# Reshaping a minibinder against a Variovorax NTF2 family protein

The binder covers a broad face of β-sheet, and some bordering loops, on a nuclear transport factor 2 (NTF2) family protein from Variovorax. This surface is largely nonpolar, with charged side chains around its rim.

Target sequence: MLPVHVVQRQFEAYNAHDLSAFLETYAENAELYRAPSTEPVASGKAAISELYATKVFAVKSHRAELLSRMVCGTKVVDHERVFGLRERPFEVVAVYHMANGLIERVWIFPEE

Starting binder, 63 residues: MKIEELSDRDLFLFESAIRFITNGSDEARKAFEPAYRTVRKRYSPDSVLYIAMKFVYKAYFKN

Predicted structure:
């Protein structure tokens, strides 16, 4: 499966409020980074599950709008606008690294 | 929504950002800065490459 198709599946699951389908796109050893920290904010699929369950999927109004995307080998880069998680919508860039048909690493770069 | 496949030049420029994100070394930093400068001169501010490199730059170079 192409990297872009896996990331698109994750994006769709996010907006469908389907945490189980969202997590299916992640490797068991996946790591999530949030700039400017150089340490993972979540290491392993269980930790990613807990973070998204509590910070994102618990918010019934959450959704993301995909503004643009580029594909670069095993990497996919999404520029998104995110709604529901803050008082105002905000933009992020998410860089996804694919390995073995799954998301193995994500770097999140929020606008602020 | 635009989905873009990178040209060889775009890929070269963006790989400096990938190396910096994954490595963090002074060498990777020194490679990223001129690549970002090139993107700022040659690409639309609305392009995904410009936006991605801008967000990376803001995260690590504005402090």
């Amino acid at each position: 499966m192409l990297p872009v198709h896996v990331v698109q599946r994750q994006f769709e699951a996010y907006n469908a409020h389907d945490l189980s389908a969202f997590l299916e796109t992640y490797a068991e050893n996946a790591e999530l980074y949030r700039a400017p920290s150089t340490e993972p904010v979540a290491s392993g699929k269980a930790a990613i599950s807990e973070l998204y369950a509590t910070k994102v999927f618990a918010v019934k109004s959450h959704r993301a709008e995909l503004l643009s995307r580029m594909v670069c080998g095993t990497k996919v880069v999404d520029h998104e606008r995110v709604f529901g998680l803050r008082e105002r919508p905000f933009e992020v860039v998410a860089v996804y690294h694919m390995a073995n048909g799954l998301i193995e690493r994500v770097w999140i770069f929020p606008e602020e | 929504m635009k989905i873009e496949e990178l040209s060889d030049r775009d890929l070269f420029l963006f790989e400096s950002a990938i190396r910096f994100i994954t490595n963090g070394s002074d060498e990777a930093r020194k490679a990223f800065e001129p690549a970002y400068r090139t993107v700022r001169k040659r690409y639309s501010p609305d392009s995904v490459l410009y936006i991605a490199m801008k967000f990376v730059y803001k995260a690590y170079f504005k402090n």

The binder's opening strand pairs with the target's backbone at R69. Its first helix lies over target C72, K75 and W107, while its third runs from M70 across V93 to F109.

All structures here are modelled, and each mutant's outcome is inferred from a computed interface rather than measured. Every mutant is compared with the parent, the best design up to that point. Substitutions are always in the binder.

## I18N and F55Y

Binder I18 rests against target K75, and F55 spans E91, V92, V93 and F109 through E111. The mutant is predicted to bind worse. Y55 adds a hydrogen bond to E91 and N18 still meets K75, but both are more polar, and shedding their water may cost more than they gain.

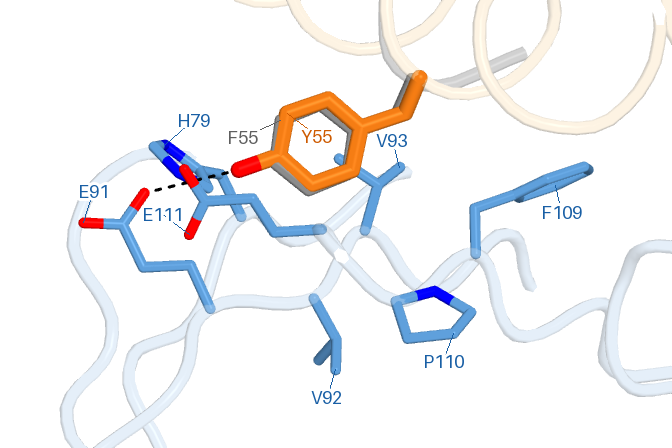
F55Y near target E91, V93 and F109, with the old side chain gray, the new one orange and target residues blue. Here and below, any dashes link polar atoms that lie close in one sampled model; the text follows the consensus of the predictions, so the two can differ.

## M1R, I21S and T22I

Binder M1 touches target L66, I21 touches W107 and F109, and T22 touches W107. Predicted binding is about unchanged. R1 only grazes the target and S21 loses contact, while I22 keeps W107. Small gains elsewhere may offset the losses. The parent stays.

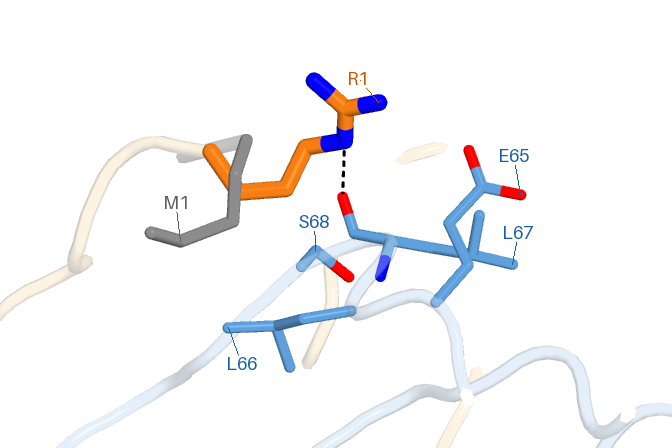
M1R beside target L66 and L67.

## M1K, E5P and I18V

Binder M1 sits on target L66 and I18 on K75, whereas E5 has no lasting contact. The set is predicted to be harmless but brings no gain, so it is dropped. V18 preserves the K75 contact and K1 merely brushes L67, suggesting that the methionine contributes little.

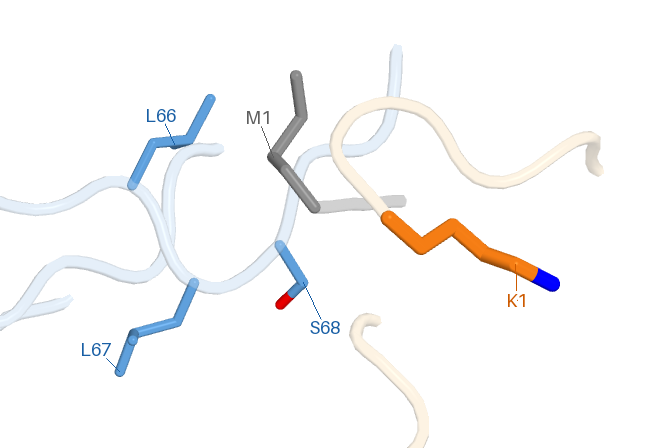
M1K beside target L66, L67 and S68.

## A17G, I51L and F55R

Binder A17 lies off the interface, I51 meets target H79, and F55 covers the patch around V93 and F109. This mutant underperforms in silico. R55 forms a salt bridge with E91 and L51 reaches V93, but contacts with M70, R69 and F109 are lost at other positions. Glycine may also loosen the first helix.

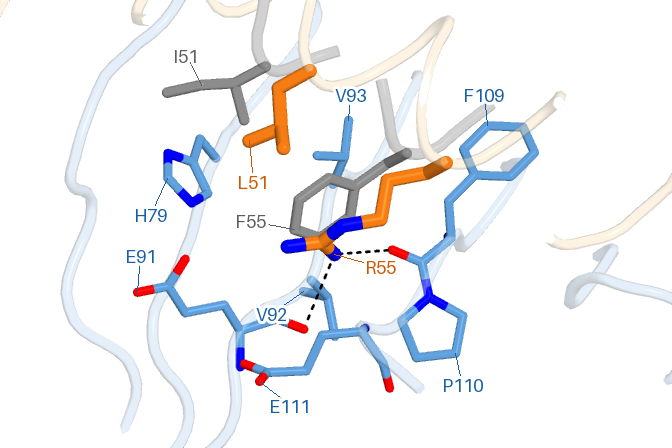
F55R and I51L among target H79, E91, V93 and F109.

## E4T, L6P and F55R

Binder E4 pairs with the backbone of target R69, L6 touches M70 and C72, and F55 covers V93 and F109. Predicted binding is stronger, and this mutant becomes the parent. T4 keeps the pairing, while P6 meets M70 and V71 and may stiffen its loop. R55 lies along V93 and F109, hydrogen bonding to the backbone of F109 and P110. The same arginine appeared in the previous mutant, so its companions probably matter.

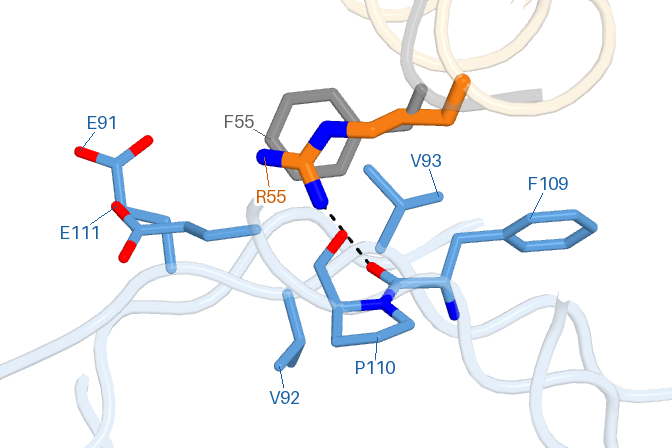
F55R next to target V93, F109 and P110.

## T22E and V48L

Binder T22 skims target R105 and W107, and V48 sits on M70 and V77. The pair is predicted to bind better and is carried forward. E22 forms a salt bridge with K75 while leaning on W107, and the longer L48 extends to S68 and R69. Charge pairing, fuller packing or both could be responsible.

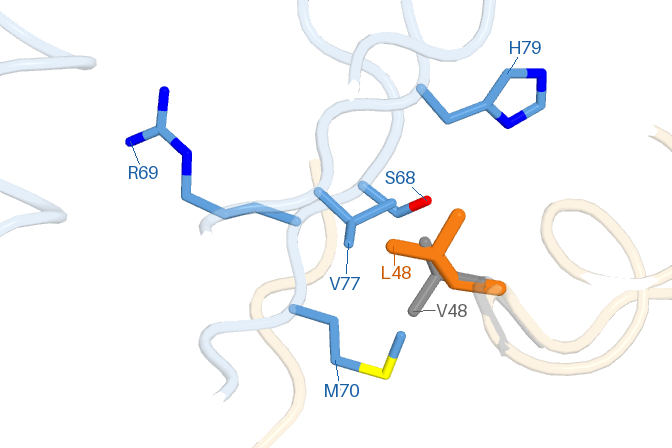
V48L over target S68, R69, M70 and V77.

## M1V and K58M

Binder M1 contacts target L66, and K58 lies against E112. The mutant outperforms the parent in silico and replaces it. Both new residues keep the same partners, so the explanation may be indirect: binder R55 gains a salt bridge with E112, and Y60 a hydrogen bond to the S37 backbone.

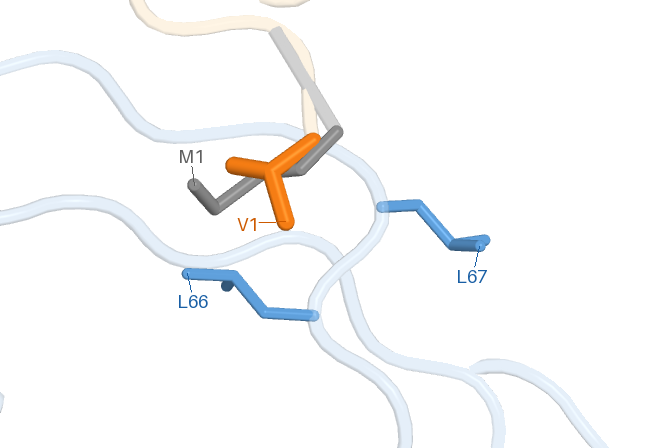
M1V beside target L66 and L67.

## P6F and M58E

Binder P6 now lightly touches target M70, V71 and C72, while M58 rests on E112. Predicted binding is far weaker. F6 presses more closely on those residues, but binder K2 loses its backbone pairing with L67. E58 largely withdraws from E112, plausibly because like charges repel.

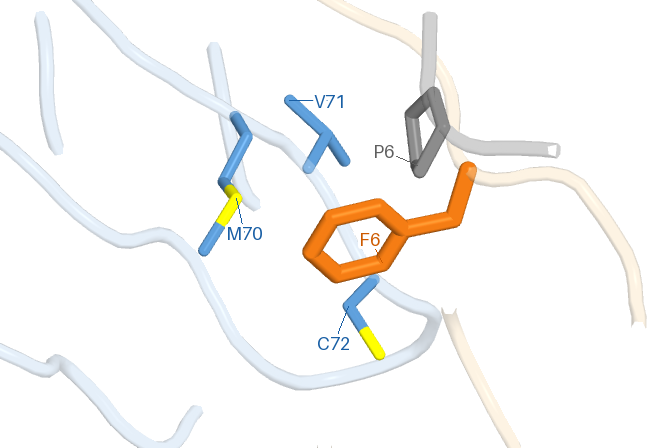
P6F against target M70, V71 and C72.

## I21V and A59R

Binder I21 contacts target W107, and A59 nestles against P36 and F109. These substitutions are predicted to be very harmful. V21 touches W107 and F109, and R59 reaches A35, P110 and E112. However, binder R55 and M58 lose E112, and Y60 loses its bond to S37. The long arginine may crowd out its neighbors.

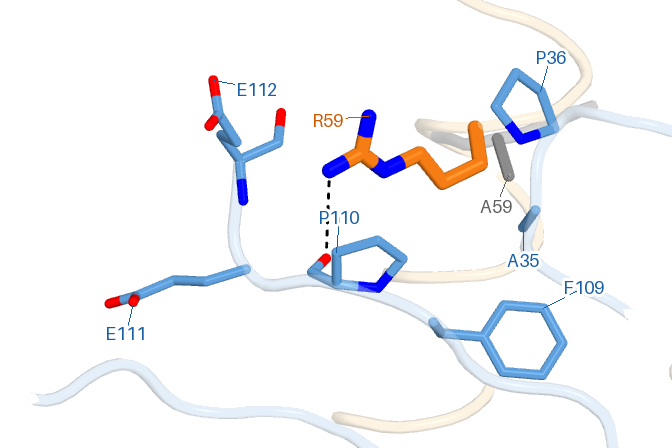
A59R among target A35, P36, P110 and E112.

## E22I and V56F

Binder E22 forms salt bridges with target K75 and R105 and touches W107; V56 meets F109. The mutant is predicted to bind much worse. I22 retains W107 but cannot pair with a charge. Isoleucine was tolerated when it replaced threonine, which had no such bridges to lose. F56 adds V95, though its bulk may also be a liability.

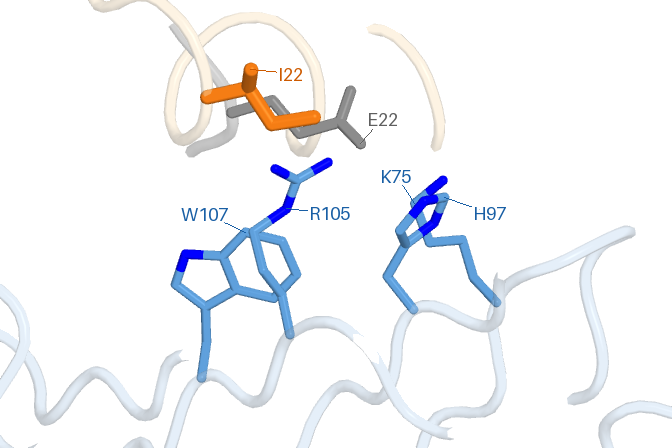
E22I near target K75, R105 and W107.

## E22L and L48I

Binder E22 bridges to target K75 and R105, and L48 covers S68, R69, M70 and V77. This pair underperforms badly in silico. L22 keeps only W107, and the β-branched I48 trades R69 for H79. The lost salt bridges are a likely cause, although neither replacement of E22 comes alone.

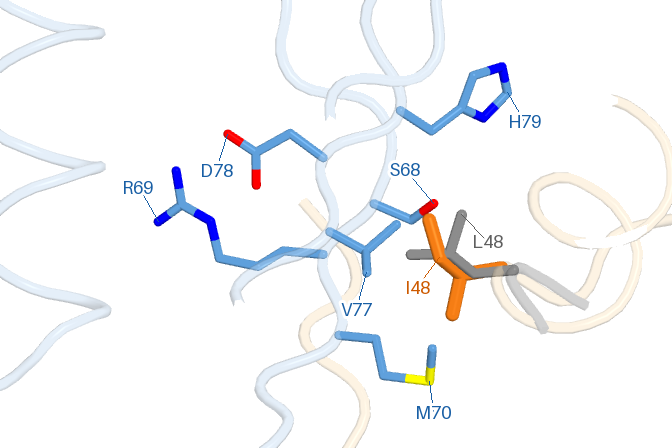
L48I over target S68, M70, V77 and H79.

## I18M and A52L

Binder I18 lies on target K75, while the small A52 scarcely reaches V77 and V93. The mutant is predicted to bind better and becomes the parent. L52 now contacts V77, V93, V95 and F109, and M18 stretches to V95 while keeping K75. Together they appear to fill spare room over the nonpolar middle of the sheet.

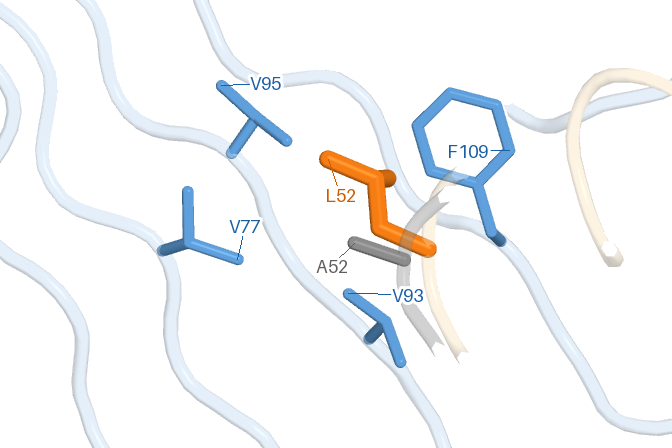
A52L among target V77, V93, V95 and F109.

## I3V and I51L

Binder I3 touches target R69, and I51 makes glancing contact with H79 and V93. The mutant performs much like the parent in silico and is not kept. V3 retains R69. L51 settles against H79 and V93, but binder L48 loses H79, so the packing may simply be redistributed.

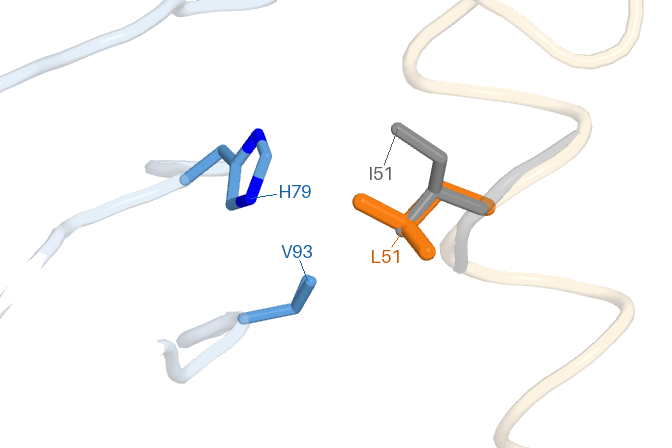
I51L beside target H79 and V93.

## L11A and A59R

Binder L11 covers target C72, and A59 touches P36. Predicted binding is weaker. A11 is too short to do more than graze C72, which probably leaves a gap. R59 hydrogen bonds to the backbone of P110 and E111, yet the mutant gains no net benefit.

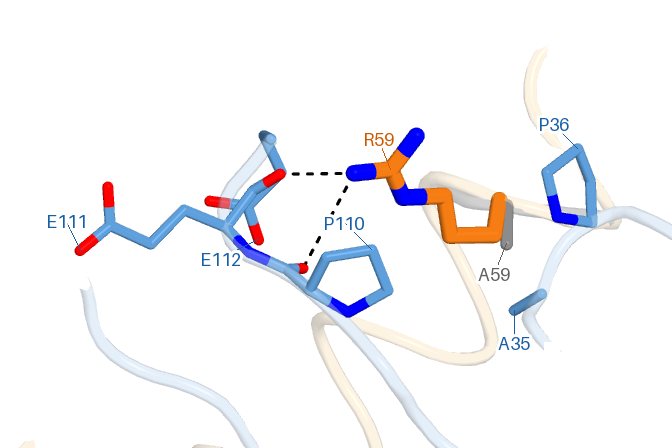
A59R near target P36, P110 and E111.

## F20L, S25T and I51L

Binder F20 and S25 make no regular contact with the target, and I51 brushes H79 and V93. The substitutions are predicted to be neutral, and the parent stays. L20 and T25 remain off the interface. L51 again takes over H79 from L48, consistent with an even exchange.

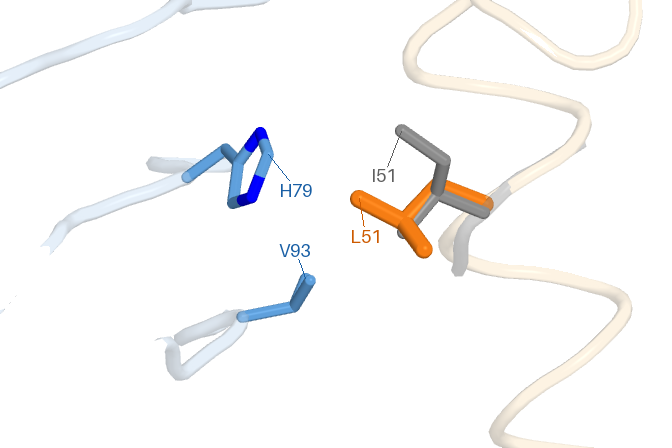
I51L with target H79 and V93.

## L11M and L48M

Binder L11 sits on target C72, and L48 spans S68 through M70, V77 and H79. The mutant is predicted to bind worse. M11 keeps C72 and M48 adds D78, but binder L49 loses M70 and L52 loses V77. Flexible methionines may fit less snugly than the leucines.

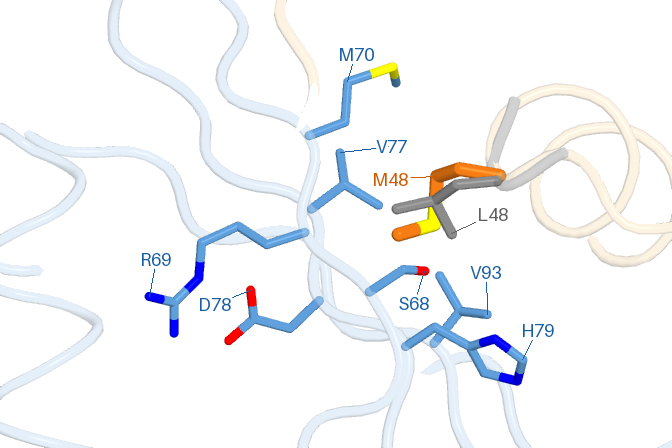
L48M over target M70, V77, D78 and H79.

## Y50M and A59R

Binder Y50 has no persistent target contact, and A59 rests on target P36. Predicted binding is much weaker. M50 stays off the interface, while R59 reaches E112 and the backbone of P110 and E111, and binder Y60 loses its bond to S37. Every mutant carrying A59R underperforms, which points to the arginine, though losing Y50 could also disturb the binder's fold.

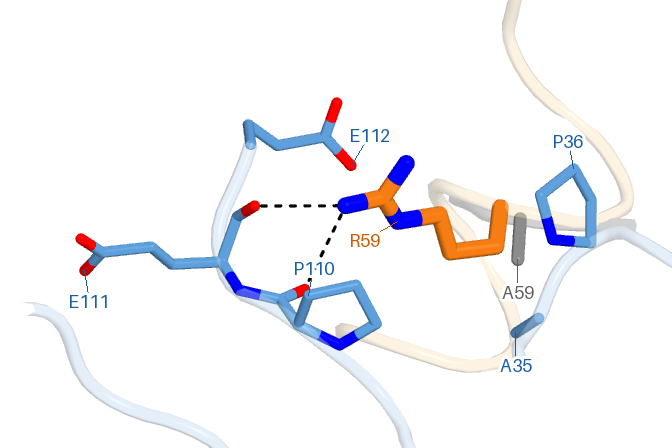
A59R beside target A35, P36, P110 and E112.

## What the predictions favor

The best design carries M1V, E4T, L6P, I18M, T22E, V48L, A52L, F55R and K58M. It is predicted to bind far better than the starting binder, with a confidently modelled interface.

Final sequence: VKITEPSDRDLFLFESAMRFIENGSDEARKAFEPAYRTVRKRYSPDSLLYILMKRVYMAYFKN

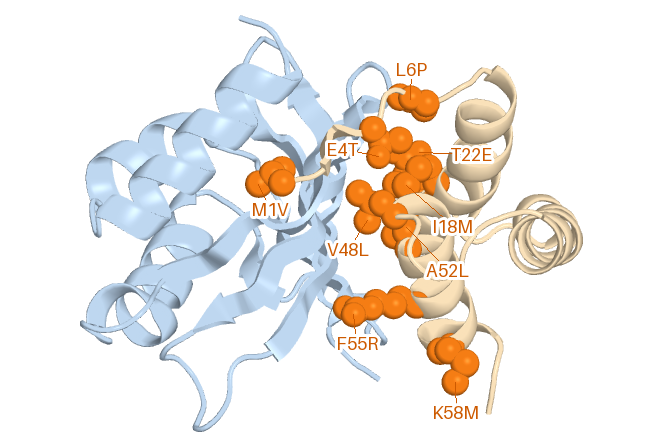
The final complex, with the target pale blue, the binder pale orange and side chains that differ from the start as orange spheres.

Because substitutions come in groups, preferences at single positions are inferences. The predictions favor backbone pairing from binder positions 2 and 4 to target L67 and R69, followed by proline at 6. Over the sheet they favor nonpolar side chains: L11 and F14 on target C72, M18 on V95, I21 on W107, L48 on M70 and V77, and L52 between V77 and F109.

At the rim, the predictions favor glutamate at binder position 22, facing target K75 and R105. They accommodate arginine at 55, where it can reach the backbone around F109, and favor methionine at 58 beside E112 and a small residue at 59 against P36. Position 51 accepts either isoleucine or leucine.

The changes to avoid are arginine at 59, a nonpolar replacement for E22 and, more tentatively, an acid at 58 or departures from leucine at 11 and 48. A new contact appears most useful when it leaves neighboring ones in place.